Scientist: A phenylalanine on a proline-rich loop stands out at this site, beside strands bearing more aromatic side chains. The target is a glyoxalase/bleomycin resistance protein/dioxygenase from Eubacteriales.

Its sequence is: MKFIFATLHVKNLEESIQFYENIVGMKLARRFPGGPHTEIVFMADGPAEIELICNTEAEPVVYGECPSLGLSVEDLDQAMGHMKEQGVEIVSGPFQPNPNTRFFFIHDPDGVNLEIIEKK

The starting 91-residue minibinder is: HRDSFSADEQRRLRGAAPEVQRLLREDLPKGSPQIDRIVSRWIELAAEDARGYDSPYAAVRDLLEQLGYSPADIQYVLDRLVAAGYIDADQ

Structure prediction before any mutation:
């Protein structure tokens, strides 16, 4: 089996597109209707994708603490500076469990946990 | 400093994560839903690569310092982990 995408139900499609483009650095790959009140977008980072589904008649999803997406960066200080410039709150961190590894957490617009990790 | 913990040290340190999470949630609450995740990720990463620590005791102390706990609260957690056999006492 190969992992190809995860699906997020989002309250505001345009806000989520902007987040995954500008904060995470993904590209909008495709966009199409999923039904009368539903639009679907795939955001891509090479072969890995996040599917964003917005149904304007559905209640917003409460993700809680369990879901977490891991994202690697080459320079954690640069990534933290980018969050500050973009007005994204660093929820917790940075943490350094060993000399080669640092990480911090942010939330996406719907409260999905994102772990931003640098491994040298 | 060390390159790695022994296999027994790694196993016991990884086994400590639920007890650290419980102690921080129940006895020393900060009201953050992230604590369980930070503890899990930290302990796994520190057990995987021990460089920068003389012992698992030192690694757990550093975790709690980076989480912003007071010296008294840190000692409370460390003493309980030693007593329960998850880590050896500080040298």
């Amino acid at each position: 089996m190969k992992f190809i995408f995860a699906t997020l139900h989002v309250k505001n499609l345009e806000e989520s597109i902007q987040f995954y483009e500008n904060i995470v650095g993904m590209k909008l790959a495709r966009r199409f209707p999923g039904g009368p009140h539903t639009e679907i977008v795939f955001m891509a980072d090479g072969p890995a994708e996040i599917e964003l589904i917005c149904n304007t008649e559905a209640e917003p999803v409460v993700y809680g603490e369990c879901p977490s997406l891991g994202l690697s960066v080459e320079d954690l200080d640069q990534a933290m500076g980018h969050m500050k410039e973009q007005g994204v709150e660093i929820v917790s961190g940075p943490f350094q469990p060993n000399p080669n590894t640092r990480f911090f957490f942010i939330h996406d617009p719907d409260g999905v946990n994102l772990e931003i990790i640098e491994k040298k | 400093h060390r390159d790695s913990f022994s296999a027994d040290e790694q196993r016991r340190l990884r086994g400590a994560a639920p007890e650290v999470q419980r102690l921080l949630r129940e006895d020393l609450p900060k009201g953050s839903p992230q604590i369980d995740r930070i503890v899990s990720r930290w302990i796994e990463l520190a057990a995987e690569d021990a460089r920068g620590y003389d012992s698992p005791y030192a690694a757990v102390r550093d975790l709690l310092e980076q989480l912003g706990y007071s010296p008294a609260d840190i000692q409370y957690v460390l003493d309980r982990l030693v007593a329960a056999g998850y880590i050896d006492a500080d040298q």

Colleague: That phenylalanine is target F95, and the binder lays its second helix across the loop and strands. The structures here are models, so every effect on binding is a prediction, not a measurement.

Scientist: Each candidate mutates the incumbent, the best binder so far. What about E to L at position 19 with I to T at position 38?

Colleague: The pair is predicted to be severely damaging. Binder E19, in helix 1, has no lasting target contact, while I38, in helix 2, rests against target F95 and F105. Threonine offers those rings less hydrophobic surface, but the candidate has no reliable placement, and either mutation could be responsible.

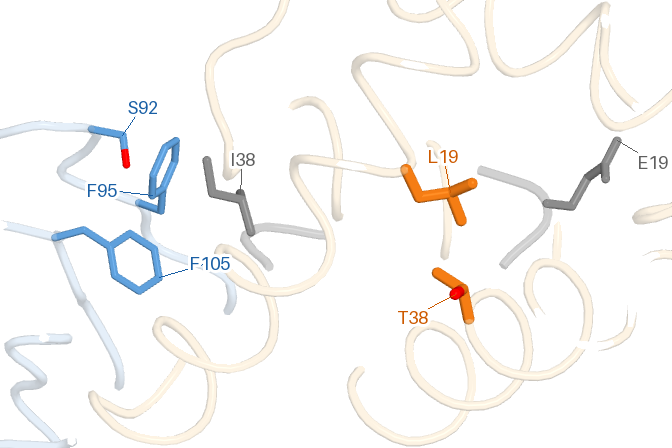
I to T at position 38 and E to L at position 19, overlaid on the incumbent's pose near target F95 and F105, with old side chains gray, new ones orange and target residues blue. Each close-up shows one of several predicted models, with close polar atoms joined by dashes; only those that persist from model to model count as bonds in the text.

Scientist: And W to S at position 42 with D to S at position 49?

Colleague: That is predicted to be very damaging. Binder W42, in helix 2, covers target F95, Q96 and P97, and loop residue D49 meets target N98. Serine is probably too small to replace that ring, though no dependable model confirms it.

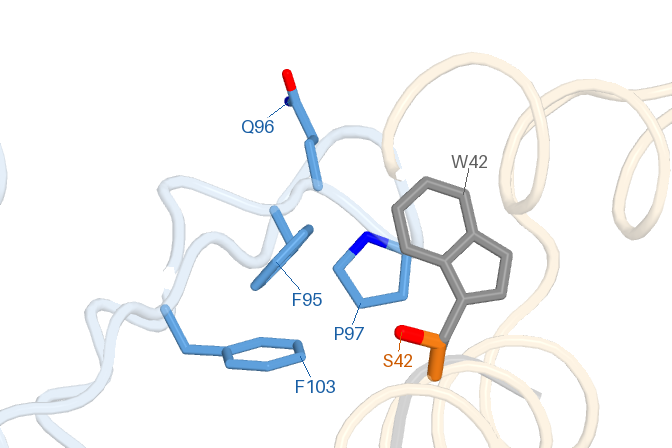
W to S at position 42, with target F95, Q96 and P97.

Scientist: How about I to T at position 38, W to F at position 42 and I to T at position 74?

Colleague: Together they are predicted to be highly damaging, and the binding mode becomes uncertain. Both binder side chains against target F95 shrink. Binder I74, in helix 4, lies off the interface, where a polar replacement might disturb the fold.

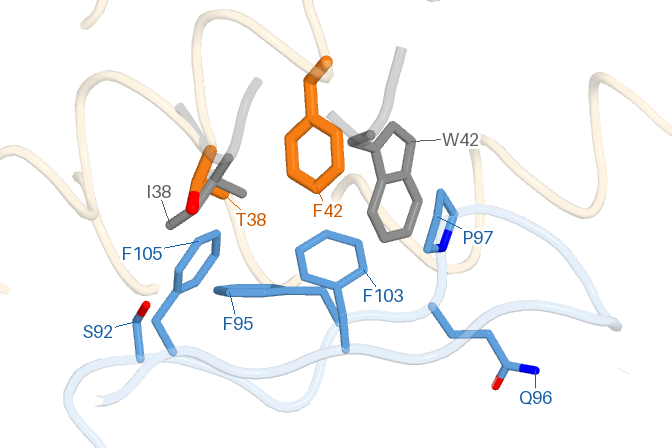
I to T at position 38 and W to F at position 42, with target F95, P97 and F105.

Scientist: Take R to L at position 41, L to Q at position 45, A to V at position 46 and D to E at position 49.

Colleague: This set is predicted to be severely damaging. Binder R41 lies against target F103 and forms a salt bridge with E115, which leucine cannot do. Binder L45 sits among target P97, T101, F103 and I117, a largely nonpolar patch that may suit glutamine poorly. Binder A46 and D49 border the target loop. No trustworthy pose emerges to separate these effects.

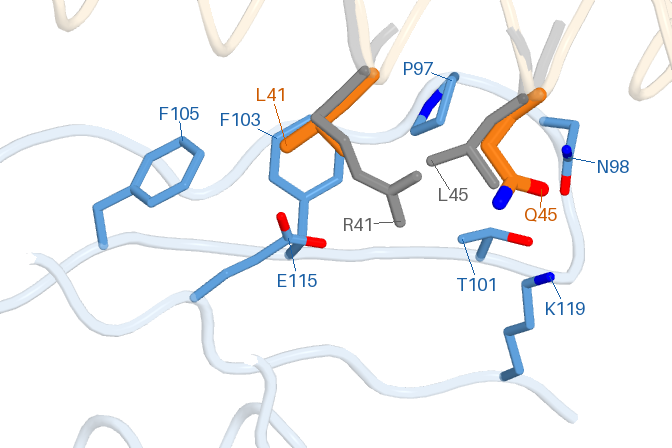
L to Q at position 45 and R to L at position 41, overlaid on the incumbent's pose near target P97, F103 and E115.

Scientist: What of Q to G at position 34, R to K at position 37 and Q to T at position 66?

Colleague: They are predicted to be tolerated, with no real change, so the incumbent stays. Binder G34 gives up target V91 and N113 but gains a backbone hydrogen bond to E65. Binder K37 keeps arginine's contact with target F105 and its hydrogen bond to the C66 backbone, though not the one to E65. In binder helix 3, T66 trades a hydrogen bond to target Q96 for contact with F95. Gains may offset losses.

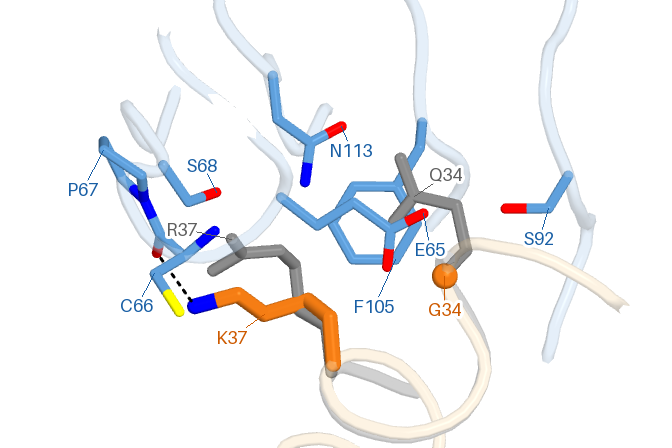
R to K at position 37 and Q to G at position 34, with target E65, C66 and F105.

Scientist: Consider R to L at position 37, R to H at position 41, L to D at position 45 and D to L at position 62.

Colleague: The combination is predicted to be very damaging, with no settled pose. Leucine's side chain cannot replace binder R37's hydrogen bonds to the target backbone, histidine is a poor partner for target E115, and aspartate brings charge to the nonpolar patch. Any could contribute. Binder D62 only brushes target Q96.

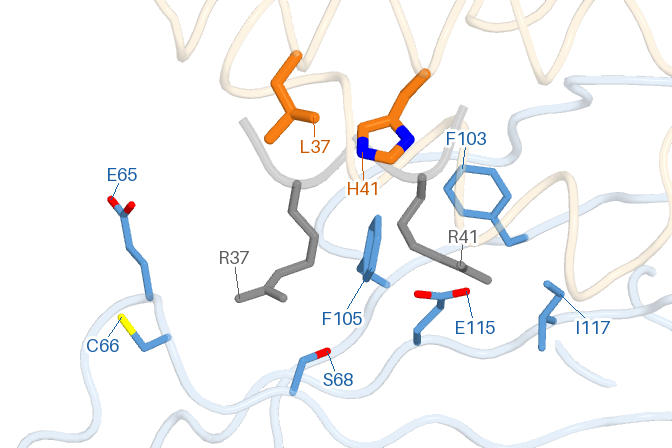
R to L at position 37 and R to H at position 41, overlaid on the incumbent's pose near target E65, C66 and E115.

Scientist: And R to G at position 41, G to M at position 52 and Y to G at position 53?

Colleague: A large loss: they are predicted to be damaging. Binder G52 grazes target P99, while its loop neighbor Y53 rests on P97 and hydrogen-bonds to its backbone. The new glycines remove that ring and the salt bridge to target E115, which may be why no clear placement remains.

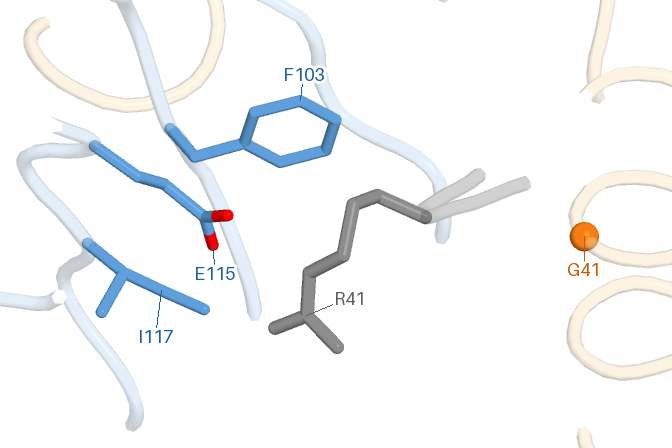
R to G at position 41, overlaid on the incumbent's pose near target F103, E115 and I117.

Scientist: Suppose we take R to H at position 37, R to M at position 41, R to M at position 51 and Q to M at position 66.

Colleague: That is predicted to be highly damaging, and the complex is unresolved. Methionine keeps length but cannot reproduce binder R41's salt bridge or binder Q66's hydrogen bond to target Q96. Binder R37's reach and R51's contact with target P99 are also at stake.

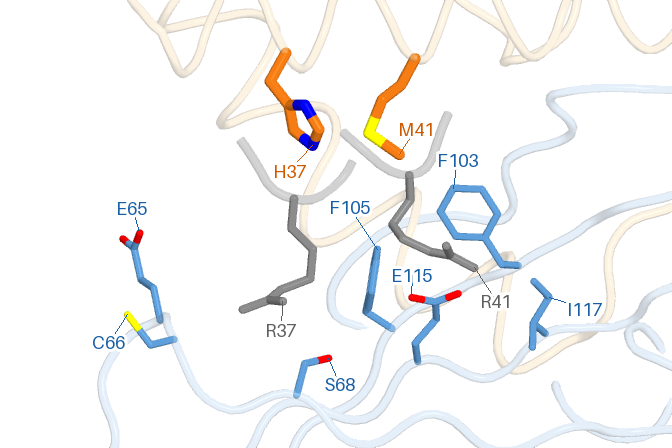
R to H at position 37 and R to M at position 41, overlaid on the incumbent's pose near target E65, F105 and E115.

Scientist: What about P to H at position 33, R to H at position 37 and D to Y at position 49?

Colleague: These are predicted to be severely damaging, leaving no credible pose. Binder P33 and R37 both meet target E65, and histidine may be too short to take over arginine's hydrogen bonds. Tyrosine also adds bulk beside target N98.

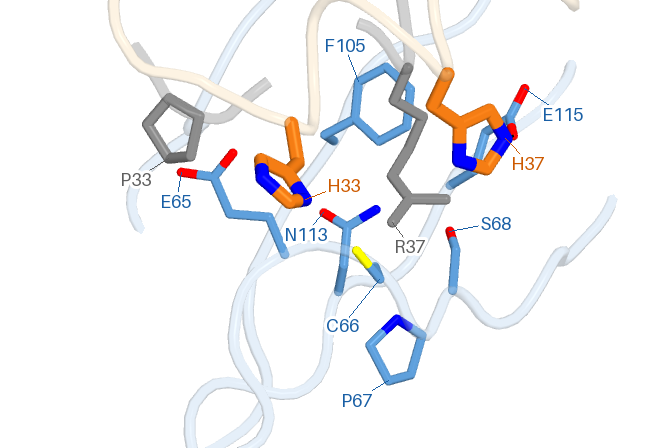
R to H at position 37 and P to H at position 33, with target E65, C66 and F105.

Scientist: And I to T at position 38, W to F at position 42 and R to S at position 51?

Colleague: This candidate is predicted to be advantageous and becomes the incumbent. Binder T38 keeps target F95 but loses F105, F42 keeps Q96 and P97 but loses F95, and S51 only skims P99 and N100. Those lighter contacts don't explain the gain. The first two mutations also appeared alongside threonine at binder position 74, so that mutation, or retaining R51, probably accounts for the earlier loss.

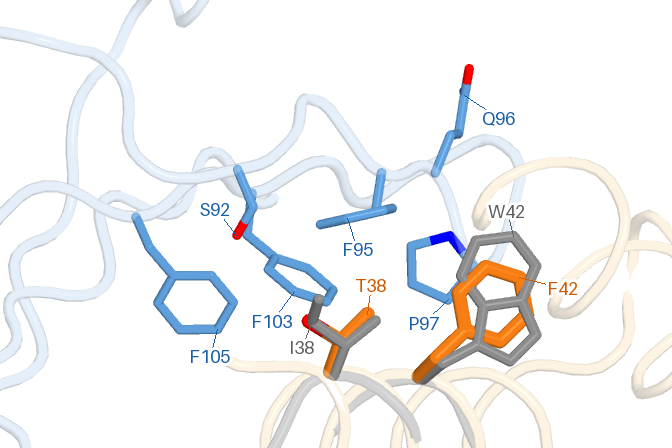
W to F at position 42 and I to T at position 38, with target F95, Q96 and P97.

Scientist: From there, how do Q to K at position 34 and T to F at position 38 fare?

Colleague: They are predicted to be very damaging. In the incumbent, binder Q34 hydrogen-bonds to target H107 and N113, and T38 touches F95. Lysine cannot accept hydrogen bonds, and phenylalanine may crowd a space that admits isoleucine or threonine. Without a reliable pose, both explanations are tentative.

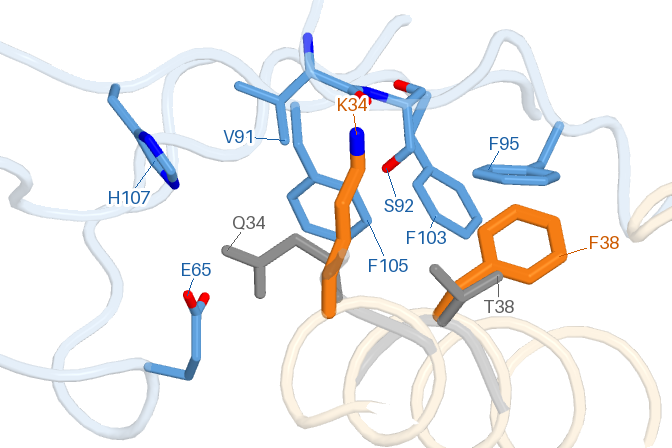
Q to K at position 34 and T to F at position 38, overlaid on the incumbent's pose near target F95, F105 and H107.

Scientist: Then F to Y at position 42, E to D at position 48 and L to D at position 67?

Colleague: The trio is predicted to be highly damaging, and its placement is unclear. Tyrosine adds a hydroxyl near target Q96 and P97, and aspartate shortens binder E48's reach toward target K119. Binder L67 leans on target F95, so a charge there seems especially ill-suited.

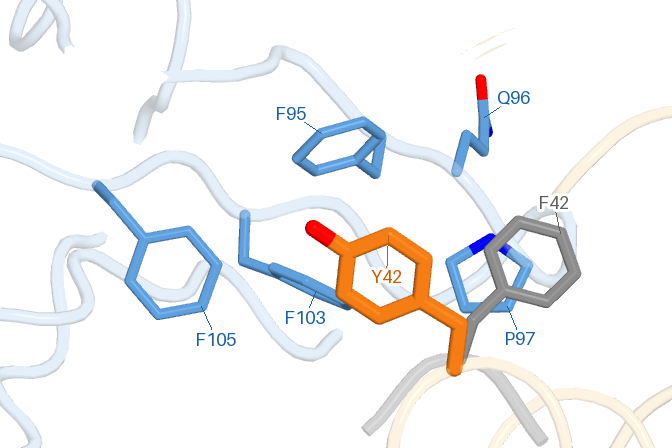
F to Y at position 42, with target F95, Q96 and P97.

Scientist: What about P to M at position 33, R to W at position 37 and F to V at position 42?

Colleague: That is predicted to be severely damaging, with no convincing pose. Binder P33 now meets target V91. Tryptophan may not fit where binder R37 threads past target S68 and F105, and valine lacks a flat ring to lay against target P97.

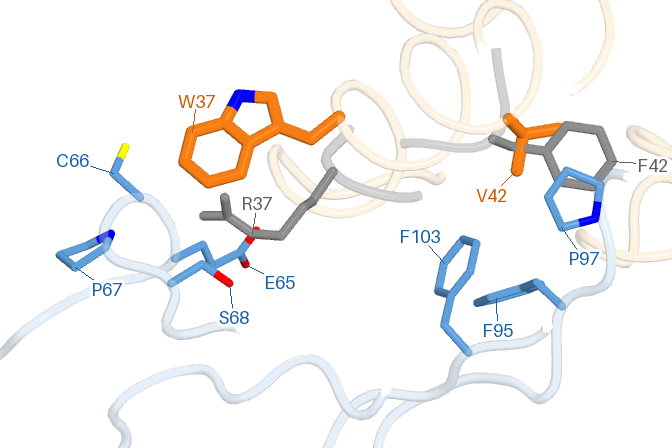
R to W at position 37 and F to V at position 42, with target S68, F95 and P97.

Scientist: And L to F at position 45, G to Q at position 52, Y to N at position 53 and Q to Y at position 66?

Colleague: They are predicted to be very damaging, and the binder finds no definite position. Phenylalanine may overfill binder L45's space beside target T101 and F103. The other mutations stiffen the binder loop, remove its ring from target P97 and replace the amide that bonds to target Q96.

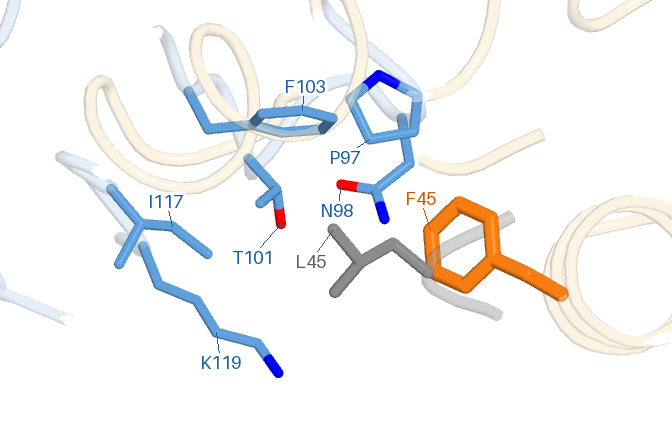
L to F at position 45, overlaid on the incumbent's pose near target P97, T101 and F103.

Scientist: Consider R to K at position 37, L to S at position 45, S to M at position 51 and Y to L at position 53.

Colleague: These are predicted to be damaging, plainly but not severely. Binder K37 keeps target S68 and F105 but loses the hydrogen bonds to E65 and C66. Binder S45 keeps P97 and its backbone bond to N98, yet loses T101 and F103. Binder L53 lacks tyrosine's hydrogen bond and, like M51, merely grazes the target loop. Lysine was tolerated earlier, so I suspect positions 45 and 53 more.

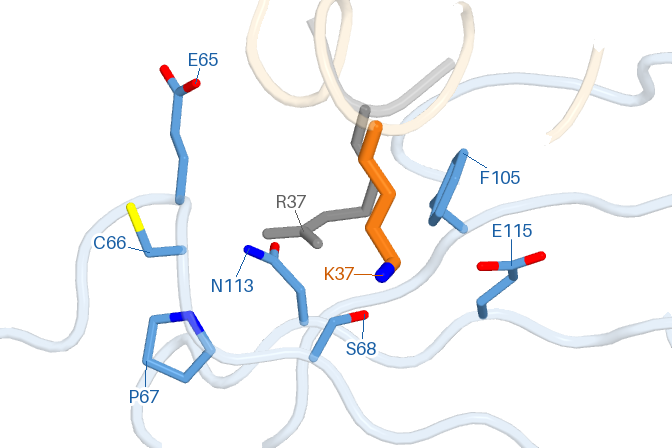
R to K at position 37, with target E65, C66, S68 and F105.

Scientist: What of D to N at position 3, E to Q at position 44, A to V at position 59 and D to S at position 62?

Colleague: The set is predicted to be advantageous and replaces the incumbent. None of the new residues holds the target, and binder D62 only brushed Q96. Elsewhere, binder A46 gains target P97 and Y53 gains N98, while E48 loses its salt bridge to K119. Less negative charge may suit this acidic target, or the binder may settle closer to the loop.

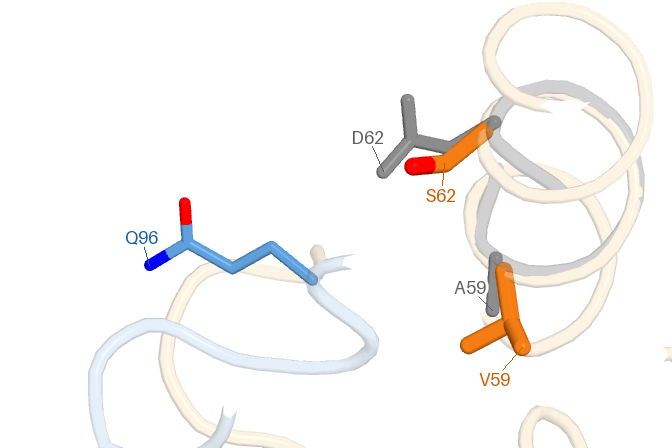
D to S at position 62 and A to V at position 59, with target Q96.

Scientist: And R to H at position 37, F to L at position 42 and L to D at position 45?

Colleague: That is predicted to be highly damaging. Binder H37 keeps target F105 but loses S68 and the hydrogen bond to E65. Binder L42 shifts from target Q96 toward F95 and F103, keeping P97. Binder D45 stays by the loop but loses target T101, F103 and I117, consistent with a carboxylate suiting that patch poorly.

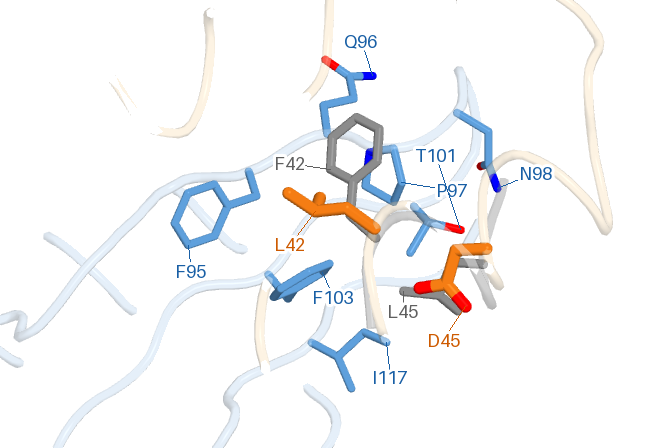
L to D at position 45 and F to L at position 42, with target P97, F103 and I117.

Scientist: How about R to W at position 41, L to I at position 45 and Q to H at position 66?

Colleague: They are predicted to be severely damaging. Binder W41 touches target F103, E115 and I117 but forms no salt bridge. Binder I45 loses target I117 and the backbone bond to N98, while H66 keeps the bond to Q96 and adds F95. Binder R37's bond to target E65 also disappears. Added surface apparently cannot replace those polar links.

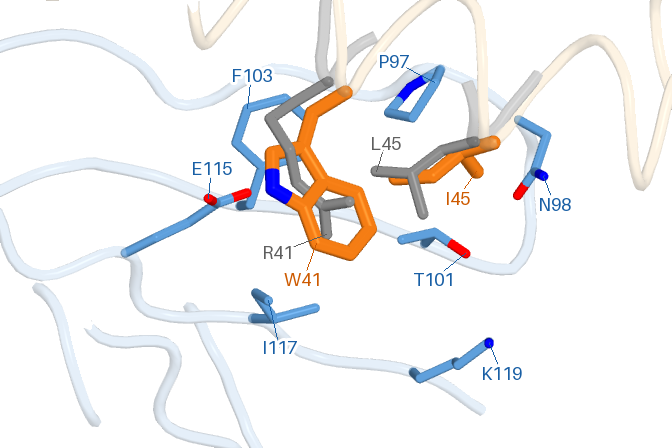
L to I at position 45 and R to W at position 41, with target N98, E115 and I117.

Scientist: And P to G at position 29 with A to E at position 83?

Colleague: The pair is predicted to be advantageous and is carried forward. Neither binder position, in a loop and helix 4 respectively, holds the target. Binder P33 moves from target V91 to E65, Q34 trades N113 for V91 and a hydrogen bond to S92, and R37 leaves S68. A more flexible loop might let helix 2 reseat, but neither mutation is isolated.

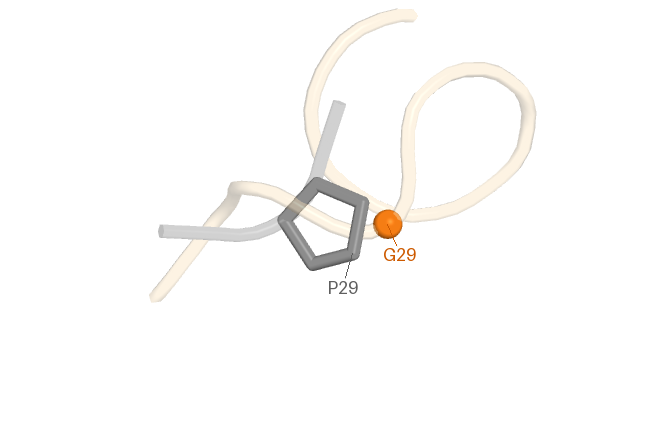
P to G at position 29, with no target residue close enough to be drawn.

Scientist: Which design is best overall?

Colleague: That last candidate, predicted to bind far better than the start, with a confidently modeled interface. It carries N3, G29, T38, F42, Q44, S51, V59, S62 and E83.

Its sequence is: HRNSFSADEQRRLRGAAPEVQRLLREDLGKGSPQIDRTVSRFIQLAAEDASGYDSPYAVVRSLLEQLGYSPADIQYVLDRLVEAGYIDADQ

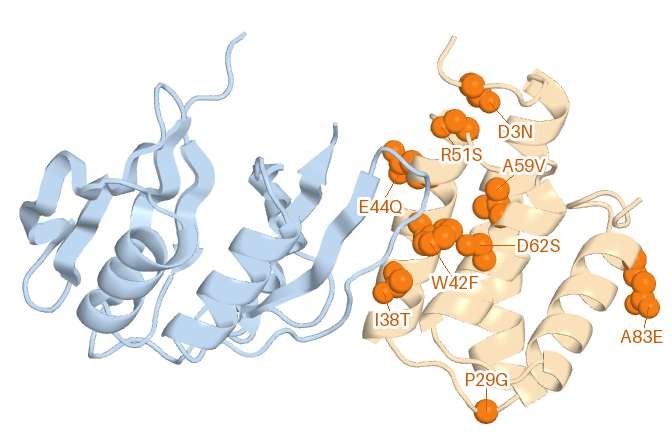
The final complex, with the target pale blue, the binder pale orange and side chains that differ from the start as orange spheres.

Scientist: So what does this target want?

Colleague: The predictions favor long, positive side chains on binder helix 2: R37 reaching target E65 across F105, and R41 pairing with E115 beside F103. They favor leucine at binder position 45, against target P97, T101, F103 and I117. Along the target loop, they favor modestly sized T38 and nonpolar L67 against F95, aromatic F42 and Y53 against P97, and hydrogen bonds from binder D49 to N98 and Q66 to Q96.

They disfavor removing the charge at binder positions 37 or 41, polar or differently shaped residues at 45, bulk at 38, charge at 67 and losing the rings at 42 or 53. Because mutations always come in groups, each preference is an inference. The predicted gains come from keeping R37, R41, L45 and Y53 while adjusting the residues around them, including some that never touch the target.